The target is the phosphotransferase system IIA component from Bacillota.

Target sequence: MFHFLKKNFELTAPIDGKIIDLSQVPDQIFSGKMAGDGVAIDTTGDIVLAPADGTVILILKTDHAFGMVLKNGTEILVHVGVDTVELNGEGLERLVEEGTCVKVGDPIIKLDRKFIEEKGYSLITSIIITNSEIIKDIKYNEGKMVKAGKNQLIMYKLK

Starting minibinder: PSEEARREFLRALDSAREILIFAGRALRFFLEERRERLERGEEDEEEVEEEVEEGRRAFERRAAKILSALAPTAAEYYEELLEENR

A model of the two together, with the target as the first chain:
Amino acid sequence: MFHFLKKNFELTAPIDGKIIDLSQVPDQIFSGKMAGDGVAIDTTGDIVLAPADGTVILILKTDHAFGMVLKNGTEILVHVGVDTVELNGEGLERLVEEGTCVKVGDPIIKLDRKFIEEKGYSLITSIIITNSEIIKDIKYNEGKMVKAGKNQLIMYKLK
Amino acid sequence: PSEEARREFLRALDSAREILIFAGRALRFFLEERRERLERGEEDEEEVEEEVEEGRRAFERRAAKILSALAPTAAEYYEELLEENR
């Protein structure tokens, strides 16, 4: 009886690209899972969408990352690129404000891919459940190409 | 210190700071939500107090984990700096 009541939860791809393991992110805080558990995307898109319904509670002042809280208690950080804080907001633009309630697929950050890559920055994007102690059974299809707002990124369960 | 080691340390430091900022914001959001529910009579005071304390301890554990990850990187960077100045 109780087993069929357990829910699978999902995050939807926030940006176009290829799903890669966190171990491939060139930042040891992410690749070592010190920030939590999740995946990364080797991105091809230029708009970052909300990966789930929830509240955006943080957009870092240089617009390279945002954090949101879901109703199931999950805390999600989406970090655009590597070292992109160094851009000081150039090539990155928030499309919502902190405190906004969003639906999956709502635009959150726009990026100027050409500008950022010409400056020498990677746009590998990390999607982290930062309170990963509350989840289990995270699953994803490494190597799959995904379209923002359309394809599943990860599936997980609450403990 | 090598340019690579320096860049790796600074990157980890920036990332750790950003994660801690978010963890703090999430804790604040959690506490405010629970306080509001308690004020509306939708929660039991003992249950809210227990949830608040658990949330605070979870934040402390995550902060400690992140700070512990920085220590080896900081030590490696510092040792390389000392070696170059001998």

Every structure here, and every effect on binding, is a computational prediction rather than a measurement.

Round 1 makes the substitutions F22L, K65Q and T73A, and the binder is predicted to bind worse. F22, on its first helix, lies against a largely hydrophobic target patch around I57, L58 and L77. Leucine keeps that core but loses the target's M68, E75 and I76. On the second helix, Q65 and A73 give up hydrogen bonds to the target's K33 backbone and Q28, respectively. Any of these losses could matter, and the start remains the working design.

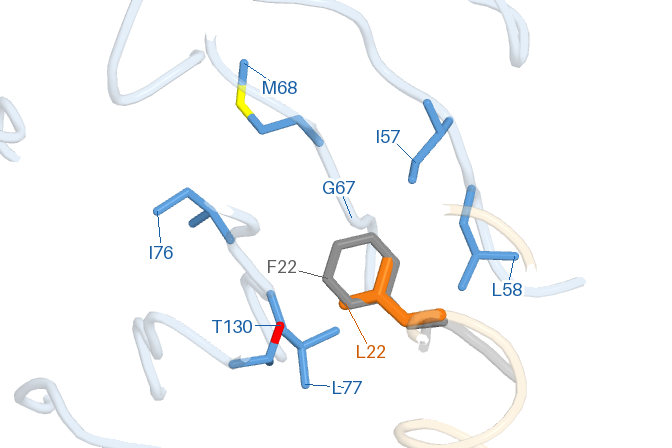
F22L beside target I57, L58, M68 and L77, with the old side chain gray, the new one orange and target residues blue. Each close-up shows one of several predicted models, with close polar atoms joined by dashes; the text goes by what most predictions agree on, which may be fewer bonds.

Round 2 tries F22Y, A58E and K65Q, and with these the modelled binder appears to bind less tightly. Tyrosine keeps most of the phenylalanine's packing and adds hydrogen bonds to the backbone of target M68 and I76. However, E58 on the second helix brings a like charge near target E133, and Q65 again loses its hold. Repulsion is a plausible cost, though nothing isolates it.

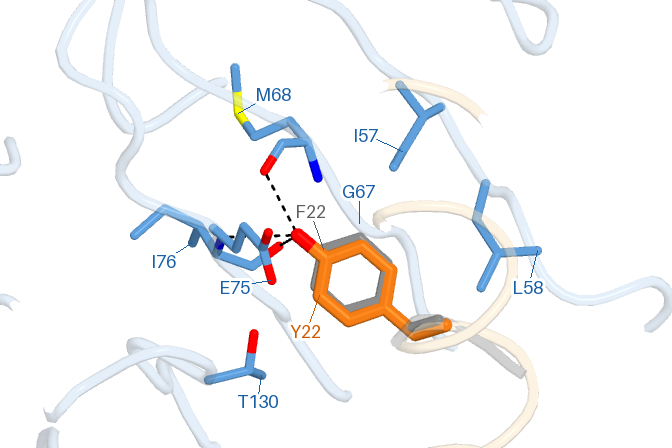
F22Y among target I57, L58, M68 and I76.

In round 3, the R11L, R25Y and K65D variant forms a weaker predicted complex than the working design. Both arginines sit on the first helix and meet target acids, R11 pairing with D83 and R25 with E98. Their replacements still pack, but lose those salt bridges and the hydrogen bonds to the backbone of target P26 and I57. D65 makes no lasting contact. I suspect hydrophobic contact is a poor exchange for charge pairing here.

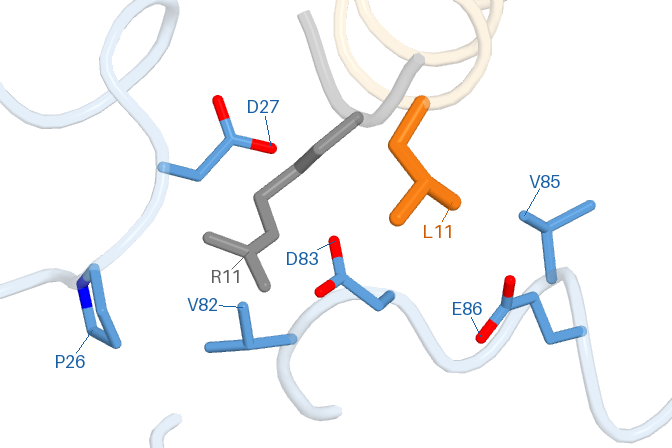
R11L near target P26, D27, D83 and E86.

Round 4 brings R28E and K65R, which, per the model, probably leave recognition intact. Binder position 28, on the first helix, stays clear of the target with either charge. R65 loses the lysine's hydrogen bond and only grazes target M34, T130 and E133, so that bond seems dispensable. Neither substitution is kept.

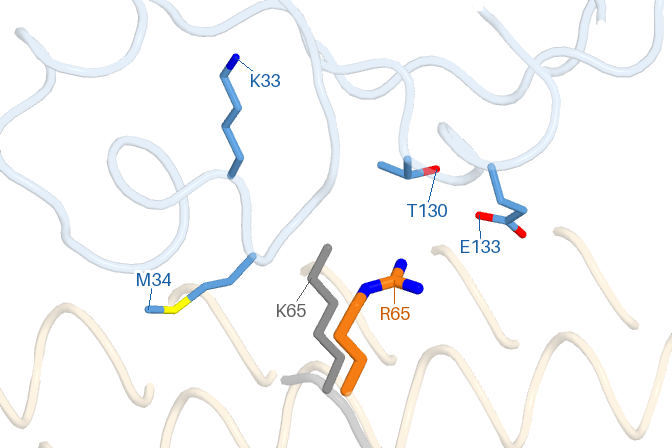
K65R near target K33, M34, T130 and E133.

Round 5 tests A12L and S15T on the first helix, and the model suggests they make little difference to recognition. L12 touches target Q28 and I29, as alanine did. T15 preserves the serine's hydrogen bond to target D27 and adds packing there, while the binder's R7 and R11 lose some contacts. The working design stays.

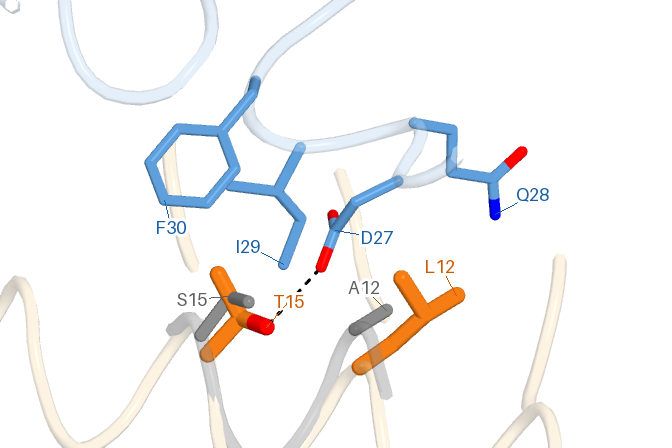
S15T and A12L against target D27, Q28, I29 and F30.

Round 6 introduces I19V and R62Y, which make a better predicted binder than the working design. V19, on the first helix, keeps target A35 and also touches F30. On the second helix, R62 had paired with target E75 and hydrogen-bonded to the T130 backbone. Tyrosine instead packs against A35 and T130 and bonds to the A35 backbone, while the binder's R61 gains a salt bridge to target E133. The ring may suit this spot by combining packing with a polar tip, but the credit cannot be divided. Both substitutions enter the working design.

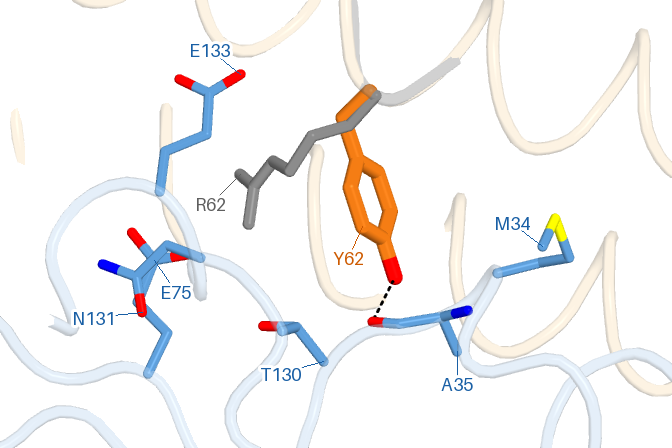
R62Y among target A35, E75, T130 and E133.

Round 7 adds A23R and K65R, and predicted binding is about the same. From the first helix, where alanine had no steady contact, R23 reaches target E75, E133 and the T130 backbone, but the binder's R61 loses E133. R65 holds target M34 just as lysine now does. The new salt bridges bring no evident benefit, and the pair is dropped.

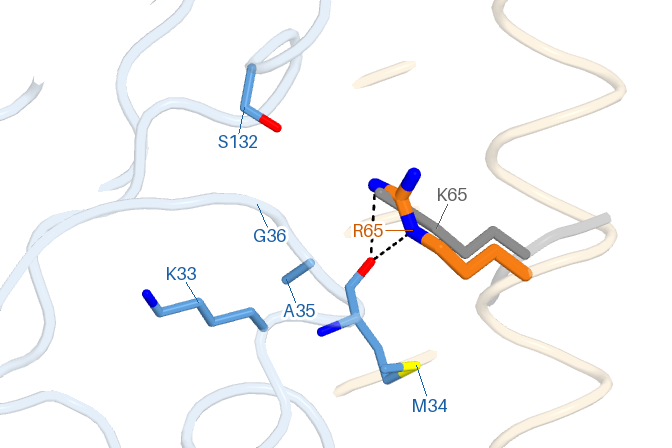
K65R beside target K33, M34 and A35.

With S15T, A23R and K65R in round 8, the modelled binder appears to bind about as tightly as before. The arginines repeat their contacts from round 7, and T15 again adds packing on target D27. Since threonine is the only difference between these variants, its effect here looks small. Nothing is carried forward.

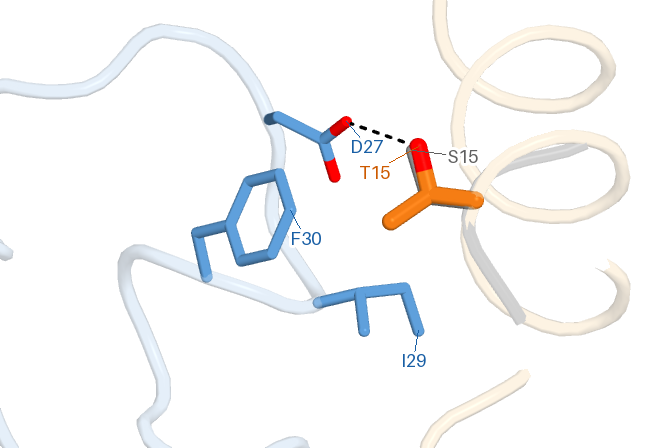
S15T beside target D27, I29 and F30.

In round 9, the S2V, S15T and D44T variant is computed to form a tighter complex than the working design. Neither binder position 2, on the first helix, nor 44, in the loop, contacts the target steadily before or after. T15 behaves as it did earlier, while the binder's I21 gains target L60, its I66 gains A35, and its D14 comes near the like-charged E86. Threonine brought no gain in earlier combinations, so the contacts do not clearly explain this one. All three substitutions join the working design.

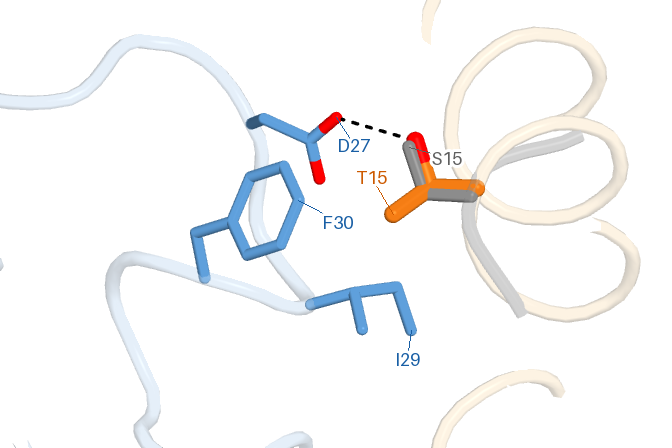
S15T with target D27, I29 and F30.

Round 10 tries F29R and Y62W, which, per the model, probably impair recognition severely. The variant cannot be placed reliably on the target, so only the old contacts can guide us. F29, late in the first helix, covered target T55, I57 and V69, a mostly nonpolar surface likely to disfavor a charge. Tryptophan at binder position 62 is bulkier and lacks the tyrosine hydroxyl. Either could be responsible, and both are discarded.

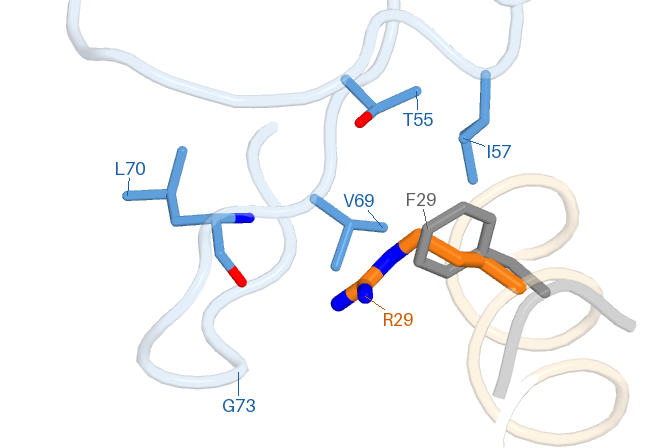
F29R laid onto the earlier design's pose, near target T55, I57 and V69.

For F29Y and K65R in round 11, the model suggests essentially unchanged recognition. Y29 loses target T55 but still covers I57 and V69, and R65 adds a hydrogen bond to the target's M34 backbone. A ring of similar size seems acceptable at binder position 29, though the working design keeps phenylalanine.

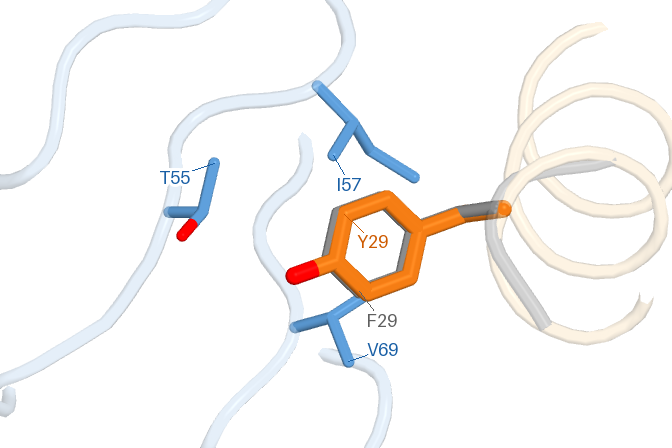
F29Y beside target T55, I57 and V69.

Round 12 combines A23R, K65R and T73V, giving a predicted binder roughly equivalent to the working design. The arginines again engage target E75, E133 and M34, while the binder's R61 and I21 lose E133 and L60, respectively. V73 only brushes target Q28, as threonine now does, so its hydroxyl has little left to contribute. None is retained.

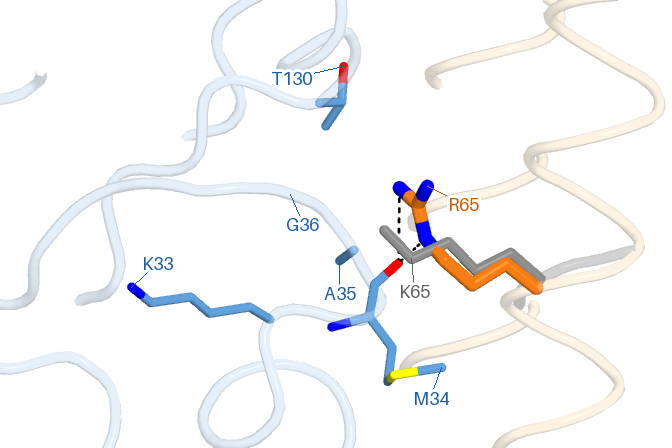
K65R near target K33, M34 and T130.

Round 13 makes T15R, A16E and K65Y, and predicted binding is far worse. No trustworthy bound arrangement emerges. T15 sat against target D27, I29 and F30, where arginine may simply be too long. A16, its neighbor on the first helix, skimmed target I29, an unpromising partner for glutamate, and K65 rested on M34. Crowding is my guess, but the substitutions cannot be separated, and all are set aside.

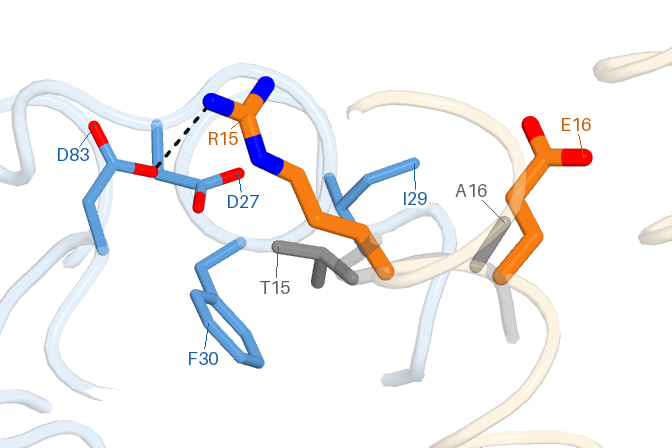
T15R and A16E near target D27, I29 and F30.

With R11E, E18S and F29W in round 14, the modelled binder appears to bind much less tightly. Its position on the target is too uncertain to read contacts from. R11E reverses a charge facing target D27 and D83. E18, midway along the first helix, hydrogen-bonded to target H64 and H79, which serine is probably too short to reach. W29 may also overfill its site. The working design is unchanged.

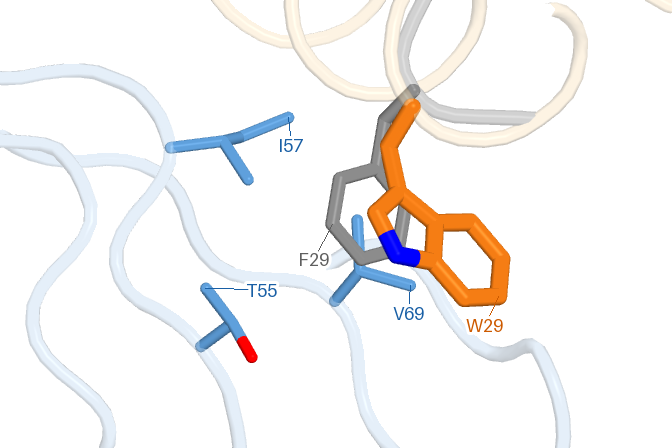
F29W laid onto the earlier design's pose, near target T55, I57 and V69.

In round 15, the T15I, I21L and F22Y variant, altered along the first helix, gives a weaker predicted complex than the working design. I15 adds contact with target H79 but cannot hydrogen-bond to D27. L21 loses target L60, and the binder's R7 loses its salt bridges to D83 and E86. Y22 again bonds to the target backbone, without rescuing the combination, perhaps because a buried hydroxyl must first shed water. These are not kept.

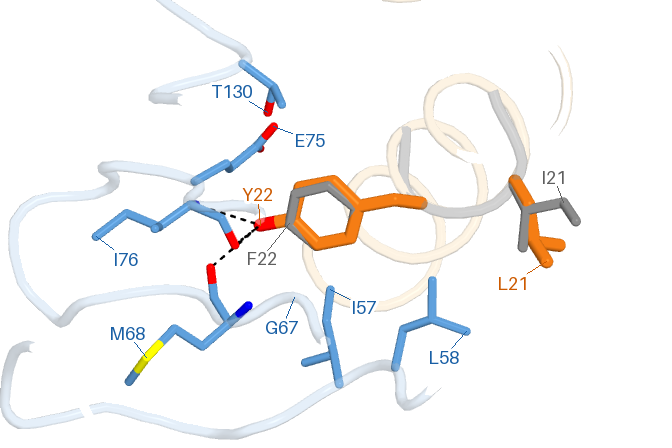
F22Y and I21L near target I57, L58, M68 and I76.

Round 16 pairs E8D with A23R, which, per the model, probably leave recognition much as it was. D8, early in the first helix, loses a marginal contact with target Q28, and R23 makes its familiar salt bridges. The binder's R7 loses its acidic partners while R11 picks up target E86. Here R61 keeps target E133, so competition for that acid cannot fully explain why R23 brings no gain. The working design stands.

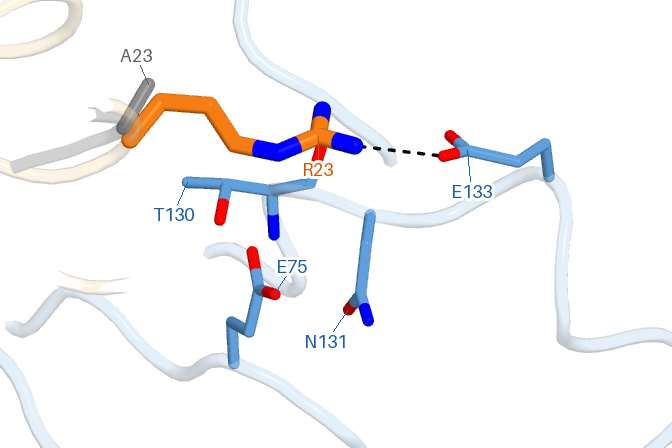
A23R with target E75, T130, N131 and E133.

Round 17 tests R25W, A26H and L70W, and the model suggests they hinder recognition. W25 keeps target L58 but forfeits the E98 salt bridge and the hydrogen bond to the I57 backbone, as tyrosine did in round 3. Next door, H26 adds target I57 and a bond to the M68 backbone to the alanine's contact with E75. Binder position 70, on the second helix, stays out of contact. Losing R25 is a plausible cause, though not an isolated one.

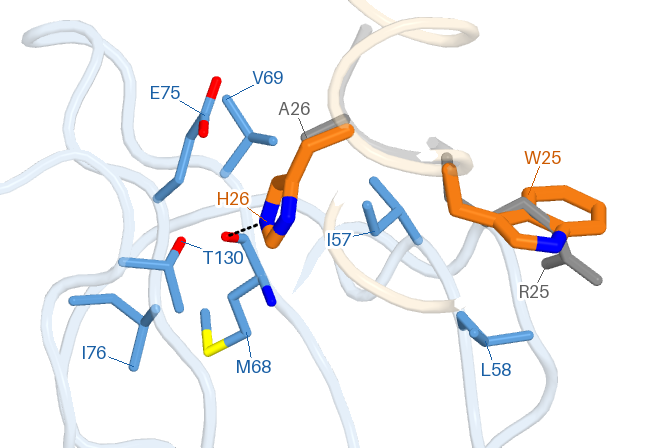
A26H and R25W near target I57, L58, M68 and E75.

The best design overall is therefore that of round 9, which carries S2V, S15T, I19V, D44T and R62Y and is predicted to bind better than the start, with a confidently modelled interface.

Final sequence: PVEEARREFLRALDTAREVLIFAGRALRFFLEERRERLERGEETEEEVEEEVEEGRRAFERYAAKILSALAPTAAEYYEELLEENR

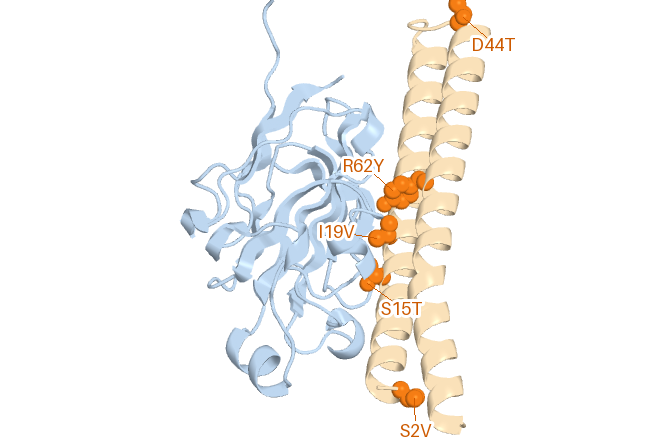
The final complex, with the target pale blue, the binder pale orange and side chains that differ from the start as orange spheres.

The predictions favor a first helix with a hydrophobic center: F22 on target I57, L58 and L77, I21 on L58 and L60, and phenylalanine or tyrosine at 29 over I57 and V69. Around it they favor polar anchors, with R11 facing target D83, R25 facing E98, E18 reaching H64 and H79, and a small hydroxyl side chain at 15 for D27. The binder's Y62 and V19, favored as a pair, meet target A35, and either lysine or arginine serves at 65 beside M34.

Extra salt bridges from binder position 23 bring no predicted gain. The changes to avoid, with the caution that each was tested only in combination, are removing the arginines at 11 and 25, shortening E18, replacing F22, putting a large side chain at 15 or tryptophan at 62, placing a charge or a larger ring at 29, and bringing an acid near target E133.